# Computed substitutions in a nanobody against L-rhamnose mutarotase

The target is bacterial L-rhamnose mutarotase, and the binder is a nanobody. Residues are numbered sequentially along each chain.

Target sequence: MTKRYTMALDLKDDPTLIAEYEKFHQAVWPEIQKSIKDAGIEVMEIYRWENRLFMIMETTEDFSFEKKAAMDAANPKVREWEDLMWTYQQGLPGVPEGEKWQVMNKIFEL

Starting nanobody, the first reference: QVQLVESGGGLVQVGGSLRLSCVVSGSYSDGALMGWYRQAPGKRREMVADIFSLALIDYAGSVKGRFTISRDNAKKTSYLQMNNVKPEDTGVYYCRLAFRDAYWGQGTQVTVSS

This is the structural model for those sequences.
Amino acid sequence: MTKRYTMALDLKDDPTLIAEYEKFHQAVWPEIQKSIKDAGIEVMEIYRWENRLFMIMETTEDFSFEKKAAMDAANPKVREWEDLMWTYQQGLPGVPEGEKWQVMNKIFEL
Amino acid sequence: QVQLVESGGGLVQVGGSLRLSCVVSGSYSDGALMGWYRQAPGKRREMVADIFSLALIDYAGSVKGRFTISRDNAKKTSYLQMNNVKPEDTGVYYCRLAFRDAYWGQGTQVTVSS
Repeated sequence: MTKRYTMALDLKDDPTLIAEYEKFHQAVWPEIQKSIKDAGIEVMEIYRWENRLFMIMETTEDFSFEKKAAMDAANPKVREWEDLMWTYQQGLPGVPEGEKWQVMNKIFEL
Repeated sequence: QVQLVESGGGLVQVGGSLRLSCVVSGSYSDGALMGWYRQAPGKRREMVADIFSLALIDYAGSVKGRFTISRDNAKKTSYLQMNNVKPEDTGVYYCRLAFRDAYWGQGTQVTVSS
């Protein structure tokens, strides 16, 4: 069975930076796509409204955020990509400095 | 600290060519965005060209086919080759780098004369 996560993050509210962020996602580095798949993420979609981002992930049953974090810490390309993305991203209001995507709670299911 | 130093600006005749260079000192990444913007007197700064990756280079419509952006990662340098220049290309040209933050150079003047 697969697992589903929804996550939120903001972009810095600057039209030029937002456009650059979206442009980078037209051709995400192959090493980053591989790192995502290797972590057991089978679907990843990112949506934007104004400067707010919403991500849907679907993963294998053995996926964990802790394992992904360890894989990412050991991957220089992921660290480089995350540094690049931080040019554009900003944490949600009330989230500690340096923290990025926040997992959202499901409040309704039909 | 990251610093961007532009060079190669100056006077160029209509229809002529000029090559701008931008050298990065400090922290640098092969995956960084490198680009060029320009600002004419009384106008907003506008994008001229951006390198997102070897497979993704963006140009303003007004310069497409005339200008070429390139980068040399070993020298931490980006180049803007300006060919067939027009009077509307006159302005201050700014180097741009994005990696962890967005950085600008101090600018180099390009003046196109008839």

The structures and binding effects below are all model predictions, and experiments might show something different.

1. Change: R100G, in CDR3. Predicted effect on the binder's hold on the target: much looser. In the reference, R100 forms a salt bridge with target D83 and packs against it, while its backbone hydrogen-bonds to D83 and T87. Glycine has no side chain, so the charge pairing and the packing cannot survive, and the model finds no reliable placement for the variant. Losing the positive charge beside an acidic residue probably accounts for much of the drop. The reference is unchanged.

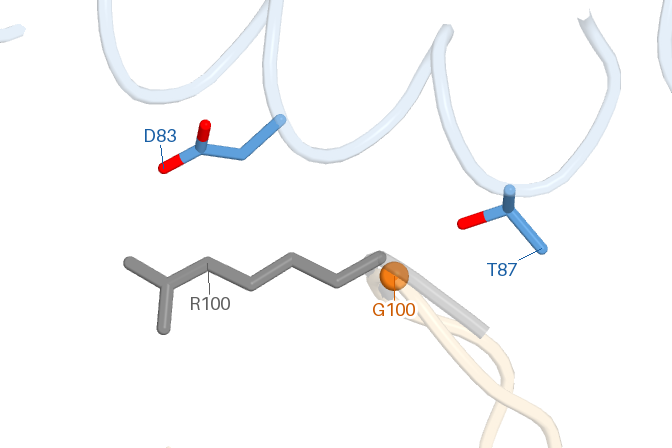
Close-up of R100G, with the old side chain gray, the new one orange, and target residues D83 and T87 blue. Throughout, dashed lines are the polar contacts of just the one model drawn; a bond that most other predictions lack is treated as absent in the text.

2. The next substitution is D30R, in CDR1. It is predicted to make the binder less sticky toward the target. D30 sits at the edge of the interface, making only slight contact with target E80, and R30 does no more. Swapping a negative charge for a positive one near an acidic residue might look helpful, yet no salt bridge appears. The contacts do not explain the loss. The reference stays as it was.

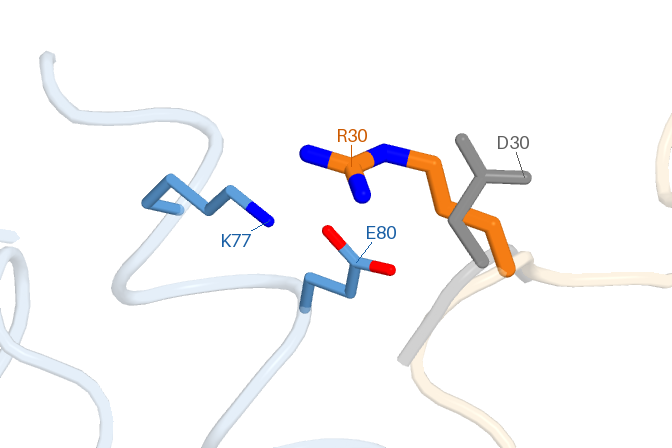
Close-up of D30R beside target residues K77 and E80.

3. With L33I, also in CDR1, binding is predicted to come out weaker than for the reference. L33 packs on target E20 and F24, and I33 keeps both contacts. The differences lie in CDR3: F99 loses its packing on E80 and its backbone hydrogen bond to T87, and R100 exchanges a backbone hydrogen bond with D83 for one to K12. Isoleucine is as greasy as leucine but shaped differently, so the cost may come through these neighbors. L33 is retained.

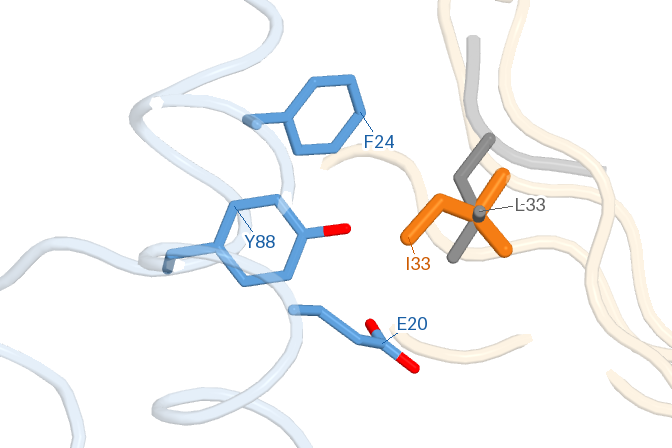
Close-up of L33I with target residues E20, F24 and Y88.

4. If D30S is applied to the binder, binding is expected to stay flat. This variant returns to the edge position near target E80, replacing the acid with a small, uncharged side chain. Contact with E80 is marginal before and after. The negative charge of D30 therefore seems to contribute little, although that does not explain why arginine fares worse here. With no gain to keep, the reference still carries D30.

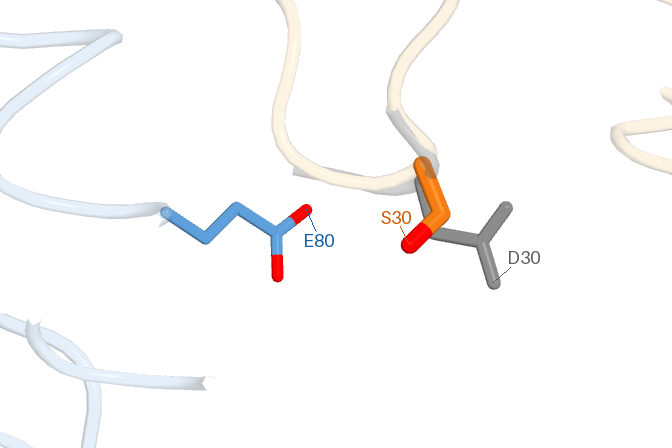
Close-up of D30S with target residue E80.

5. The L33F variant's affinity for the target is estimated to be lower than that of the reference. F33 still packs on target E20 and F24, but its surroundings rearrange. D50 gains a salt bridge with K23, A98 packs on Y88, and R100 gains a backbone hydrogen bond to K12. In exchange, F52 no longer packs on E20, nor D58 on K23. Phenylalanine is bulkier than leucine, which may force this reshuffling. The reference keeps L33.

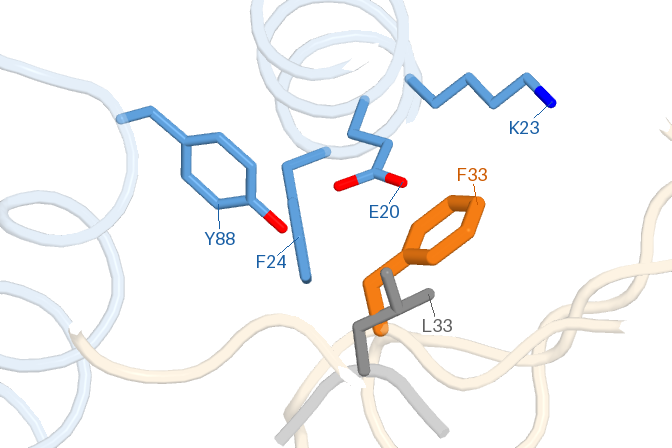
Close-up of L33F with target residues E20, K23, F24 and Y88.

6. Change: R100Y. Predicted effect on the binder's hold on the target: much looser. Unlike glycine, tyrosine fills space and can form hydrogen bonds, but it carries no positive charge to pair with target D83. The model again gives no dependable placement. Since both a tiny and a large uncharged residue do badly here, the charge of R100 looks important, and bulk alone does not replace it. R100 stays in the reference.

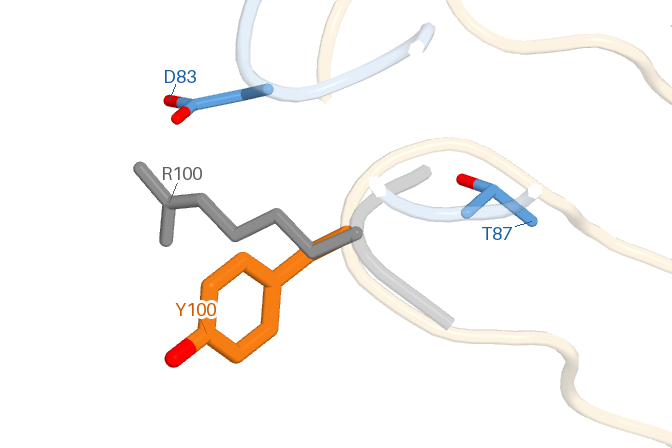
Close-up of R100Y, laid onto the earlier design's pose, with target residues D83 and T87.

7. L33E puts an acid in the CDR1 position that packs on target E20 and F24. The model makes this variant far less sticky toward the target, with no trustworthy pose. Glutamate gives up leucine's greasy surface and brings a negative charge close to E20, which is itself negative. Repulsion and the loss of hydrophobic packing are both likely contributors. The reference does not change.

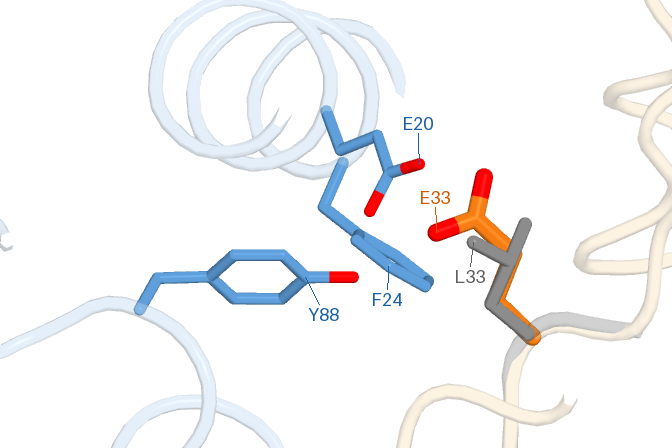
Close-up of L33E, laid onto the earlier design's pose, with target residues E20, F24 and Y88.

8. With A32H, binding is predicted to come out far weaker than for the reference. A32, in CDR1, is a small residue that only grazes target L84. Histidine is much larger and more polar, and the model cannot place the variant with confidence. A plausible reading is that this spot has little room for a bulky side chain, though without a reliable pose that remains a guess. A32 is kept.

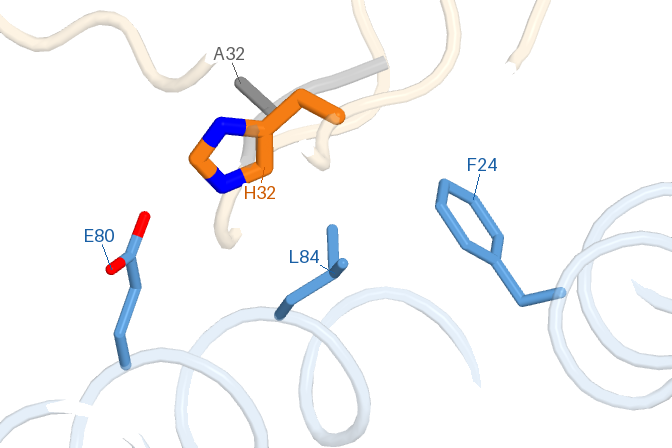
Close-up of A32H with target residues F24, E80 and L84.

9. If F99S is applied to the binder, binding is expected to go down sharply. F99, in CDR3, packs on target E80, D83 and L84, and its backbone hydrogen-bonds to T87. Serine is small and polar, so it cannot supply the same broad, greasy surface, and no convincing pose emerges. Loss of that packing is the likely reason. The reference retains F99.

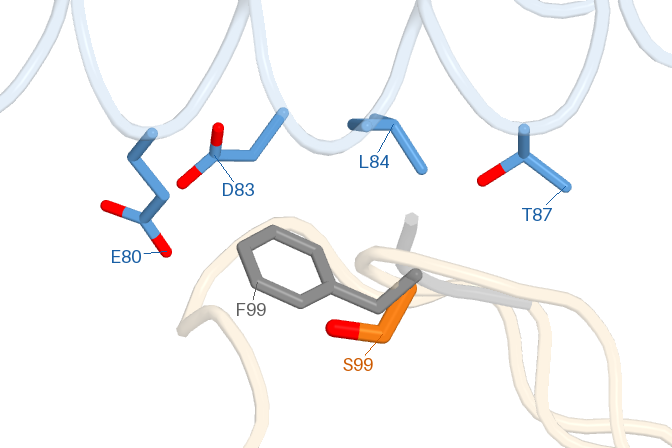
Close-up of F99S, laid onto the earlier design's pose, with target residues E80, D83, L84 and T87.

10. The A98N variant's affinity for the target is estimated to be far lower than that of the reference. A98, in CDR3, makes only slight contact with target E20, L84, T87 and Y88. N98 appears to do more: it hydrogen-bonds to E20 and Y88 and packs on T87. These added contacts do not explain the large loss, and they show that a longer contact list need not mean stronger predicted binding. A98 remains in the reference.

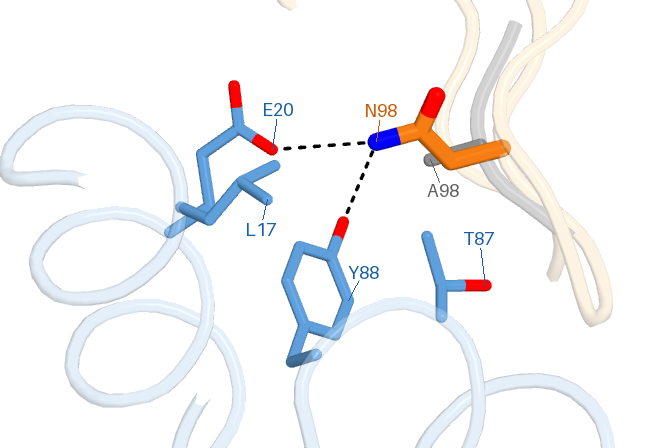
Close-up of A98N with target residues L17, E20, T87 and Y88.

11. Change: L33S. Predicted effect on the binder's hold on the target: much looser. Serine is uncharged, so this variant removes leucine's greasy bulk without adding the negative charge that glutamate brought. The model still finds no firm pose against target E20 and F24. Loss of hydrophobic packing is therefore a likely cause by itself. The reference continues with L33.

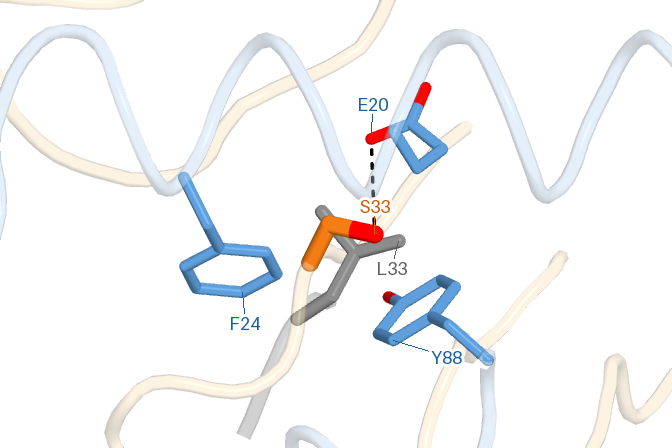
Close-up of L33S with target residues E20, F24 and Y88.

12. L56S, in CDR2, is predicted to leave the binder less sticky toward the target. L56 packs on target K23, whereas S56 makes only faint contact with A27. Elsewhere, D50 gains a salt bridge with K23 and the S53 side chain hydrogen-bonds to the backbone of A27, but F52 stops packing on E20 and F99 loses its backbone hydrogen bond to T87. The smaller, polar serine probably gives up useful packing that the new polar contacts do not repay. L56 stays.

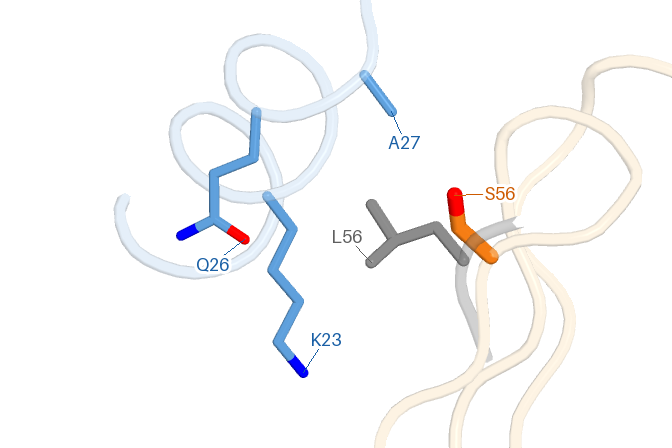
Close-up of L56S with target residues K23, Q26 and A27.

13. With L54A, also in CDR2, binding is predicted to come out stronger than for the reference. Neither L54 nor A54 makes a steady contact with the target, so the contacts do not explain the gain. Alanine is smaller and exposes less greasy surface, but nothing here shows how that would help. This substitution is carried forward, and the reference now contains L54A.

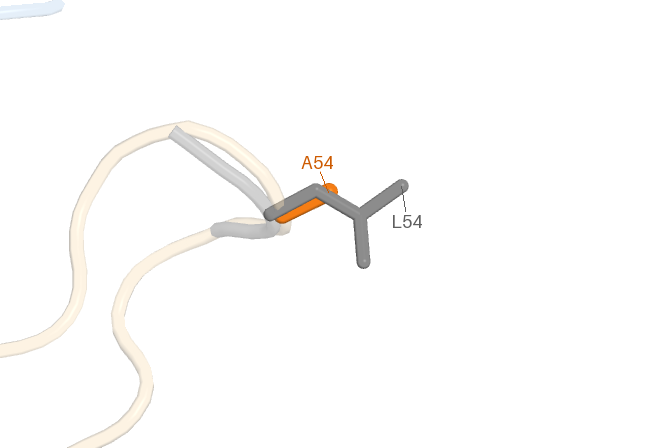
Close-up of L54A, where no target residue lies close enough to be drawn.

14. If S29K is added to the new reference, binding is expected to go down. S29, in CDR1, hydrogen-bonds to target E80 and packs on it. K29 has a charge opposite to that of E80, yet it forms no salt bridge and makes only slight contact. In CDR3, R100 gains packing on W86 but loses its backbone hydrogen bond with D83. The loss of serine's close fit to E80 may matter more than the added charge. The reference keeps S29 and L54A.

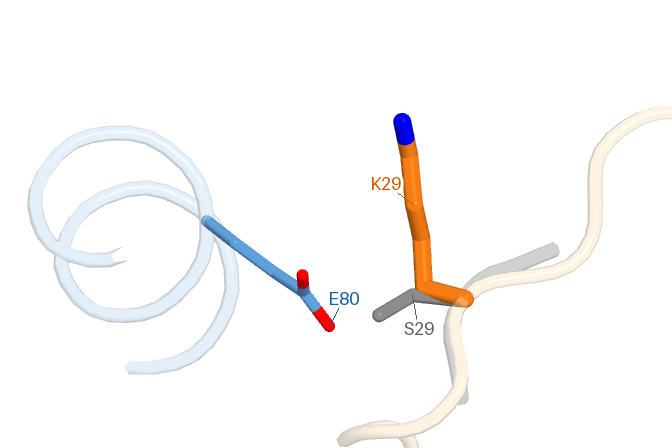
Close-up of S29K with target residue E80.

15. The F99L variant's affinity for the target is estimated to be far lower than that of the reference. F99 packs on target E80, D83 and L84. Leucine is also hydrophobic, but it lacks the aromatic ring, and the model offers no secure pose. Together with the serine variant, this suggests that greasiness alone is not enough at position 99 and that the ring itself matters. The reference is unchanged.

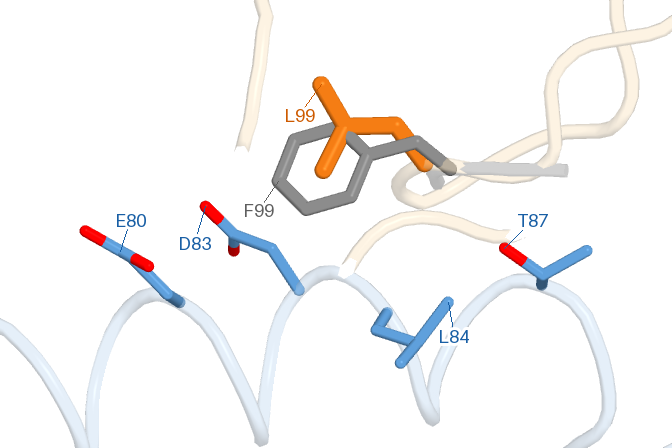
Close-up of F99L with target residues E80, D83, L84 and T87.

16. Change: A102V, in CDR3. Predicted effect on the binder's hold on the target: tighter. A102 lightly touches target L17 and T87, and V102 touches the same two residues just as lightly. Valine is somewhat larger and more hydrophobic, which may suit this spot, but the listed contacts show no clear source for the gain. The substitution joins L54A in the reference.

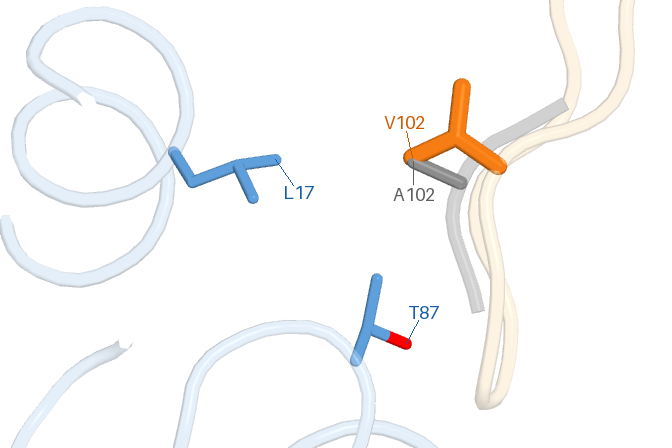
Close-up of A102V with target residues L17 and T87.

The overall best design is the starting nanobody with L54A/A102V, and it is predicted to bind better than the start.

Best design: QVQLVESGGGLVQVGGSLRLSCVVSGSYSDGALMGWYRQAPGKRREMVADIFSAALIDYAGSVKGRFTISRDNAKKTSYLQMNNVKPEDTGVYYCRLAFRDVYWGQGTQVTVSS

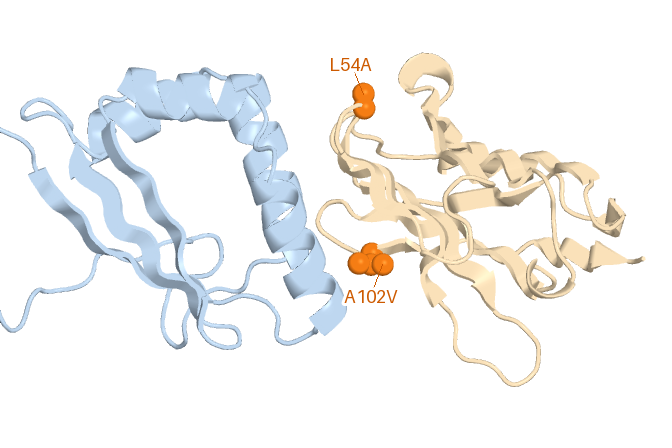
The whole final complex, with the target pale blue, the binder pale orange, and the side chains that differ from the start shown as orange spheres.

## What this target wants from a binder

The predictions favor a positive charge at position 100, facing target D83; neither glycine nor tyrosine replaces R100. At position 99 they favor an aromatic ring against E80, D83 and L84, since both serine and leucine fail to hold a confident pose. Position 33 calls for leucine against E20 and F24: isoleucine and phenylalanine cost some predicted binding, while serine and glutamate cost far more. L56 is preferred to serine beside K23, and S29 to lysine beside E80.

Small residues look safest at positions 32 and 98, where histidine and asparagine, respectively, are strongly disfavored. At position 30, serine is tolerated but arginine is not favored. The two gains, L54A and A102V, come at positions with little or no direct contact, so their causes remain open. In general, the predictions favor keeping the charged and hydrophobic anchors intact, avoiding new acids near E20, and testing quiet positions at the edge of the interface without assuming that extra contacts mean stronger binding.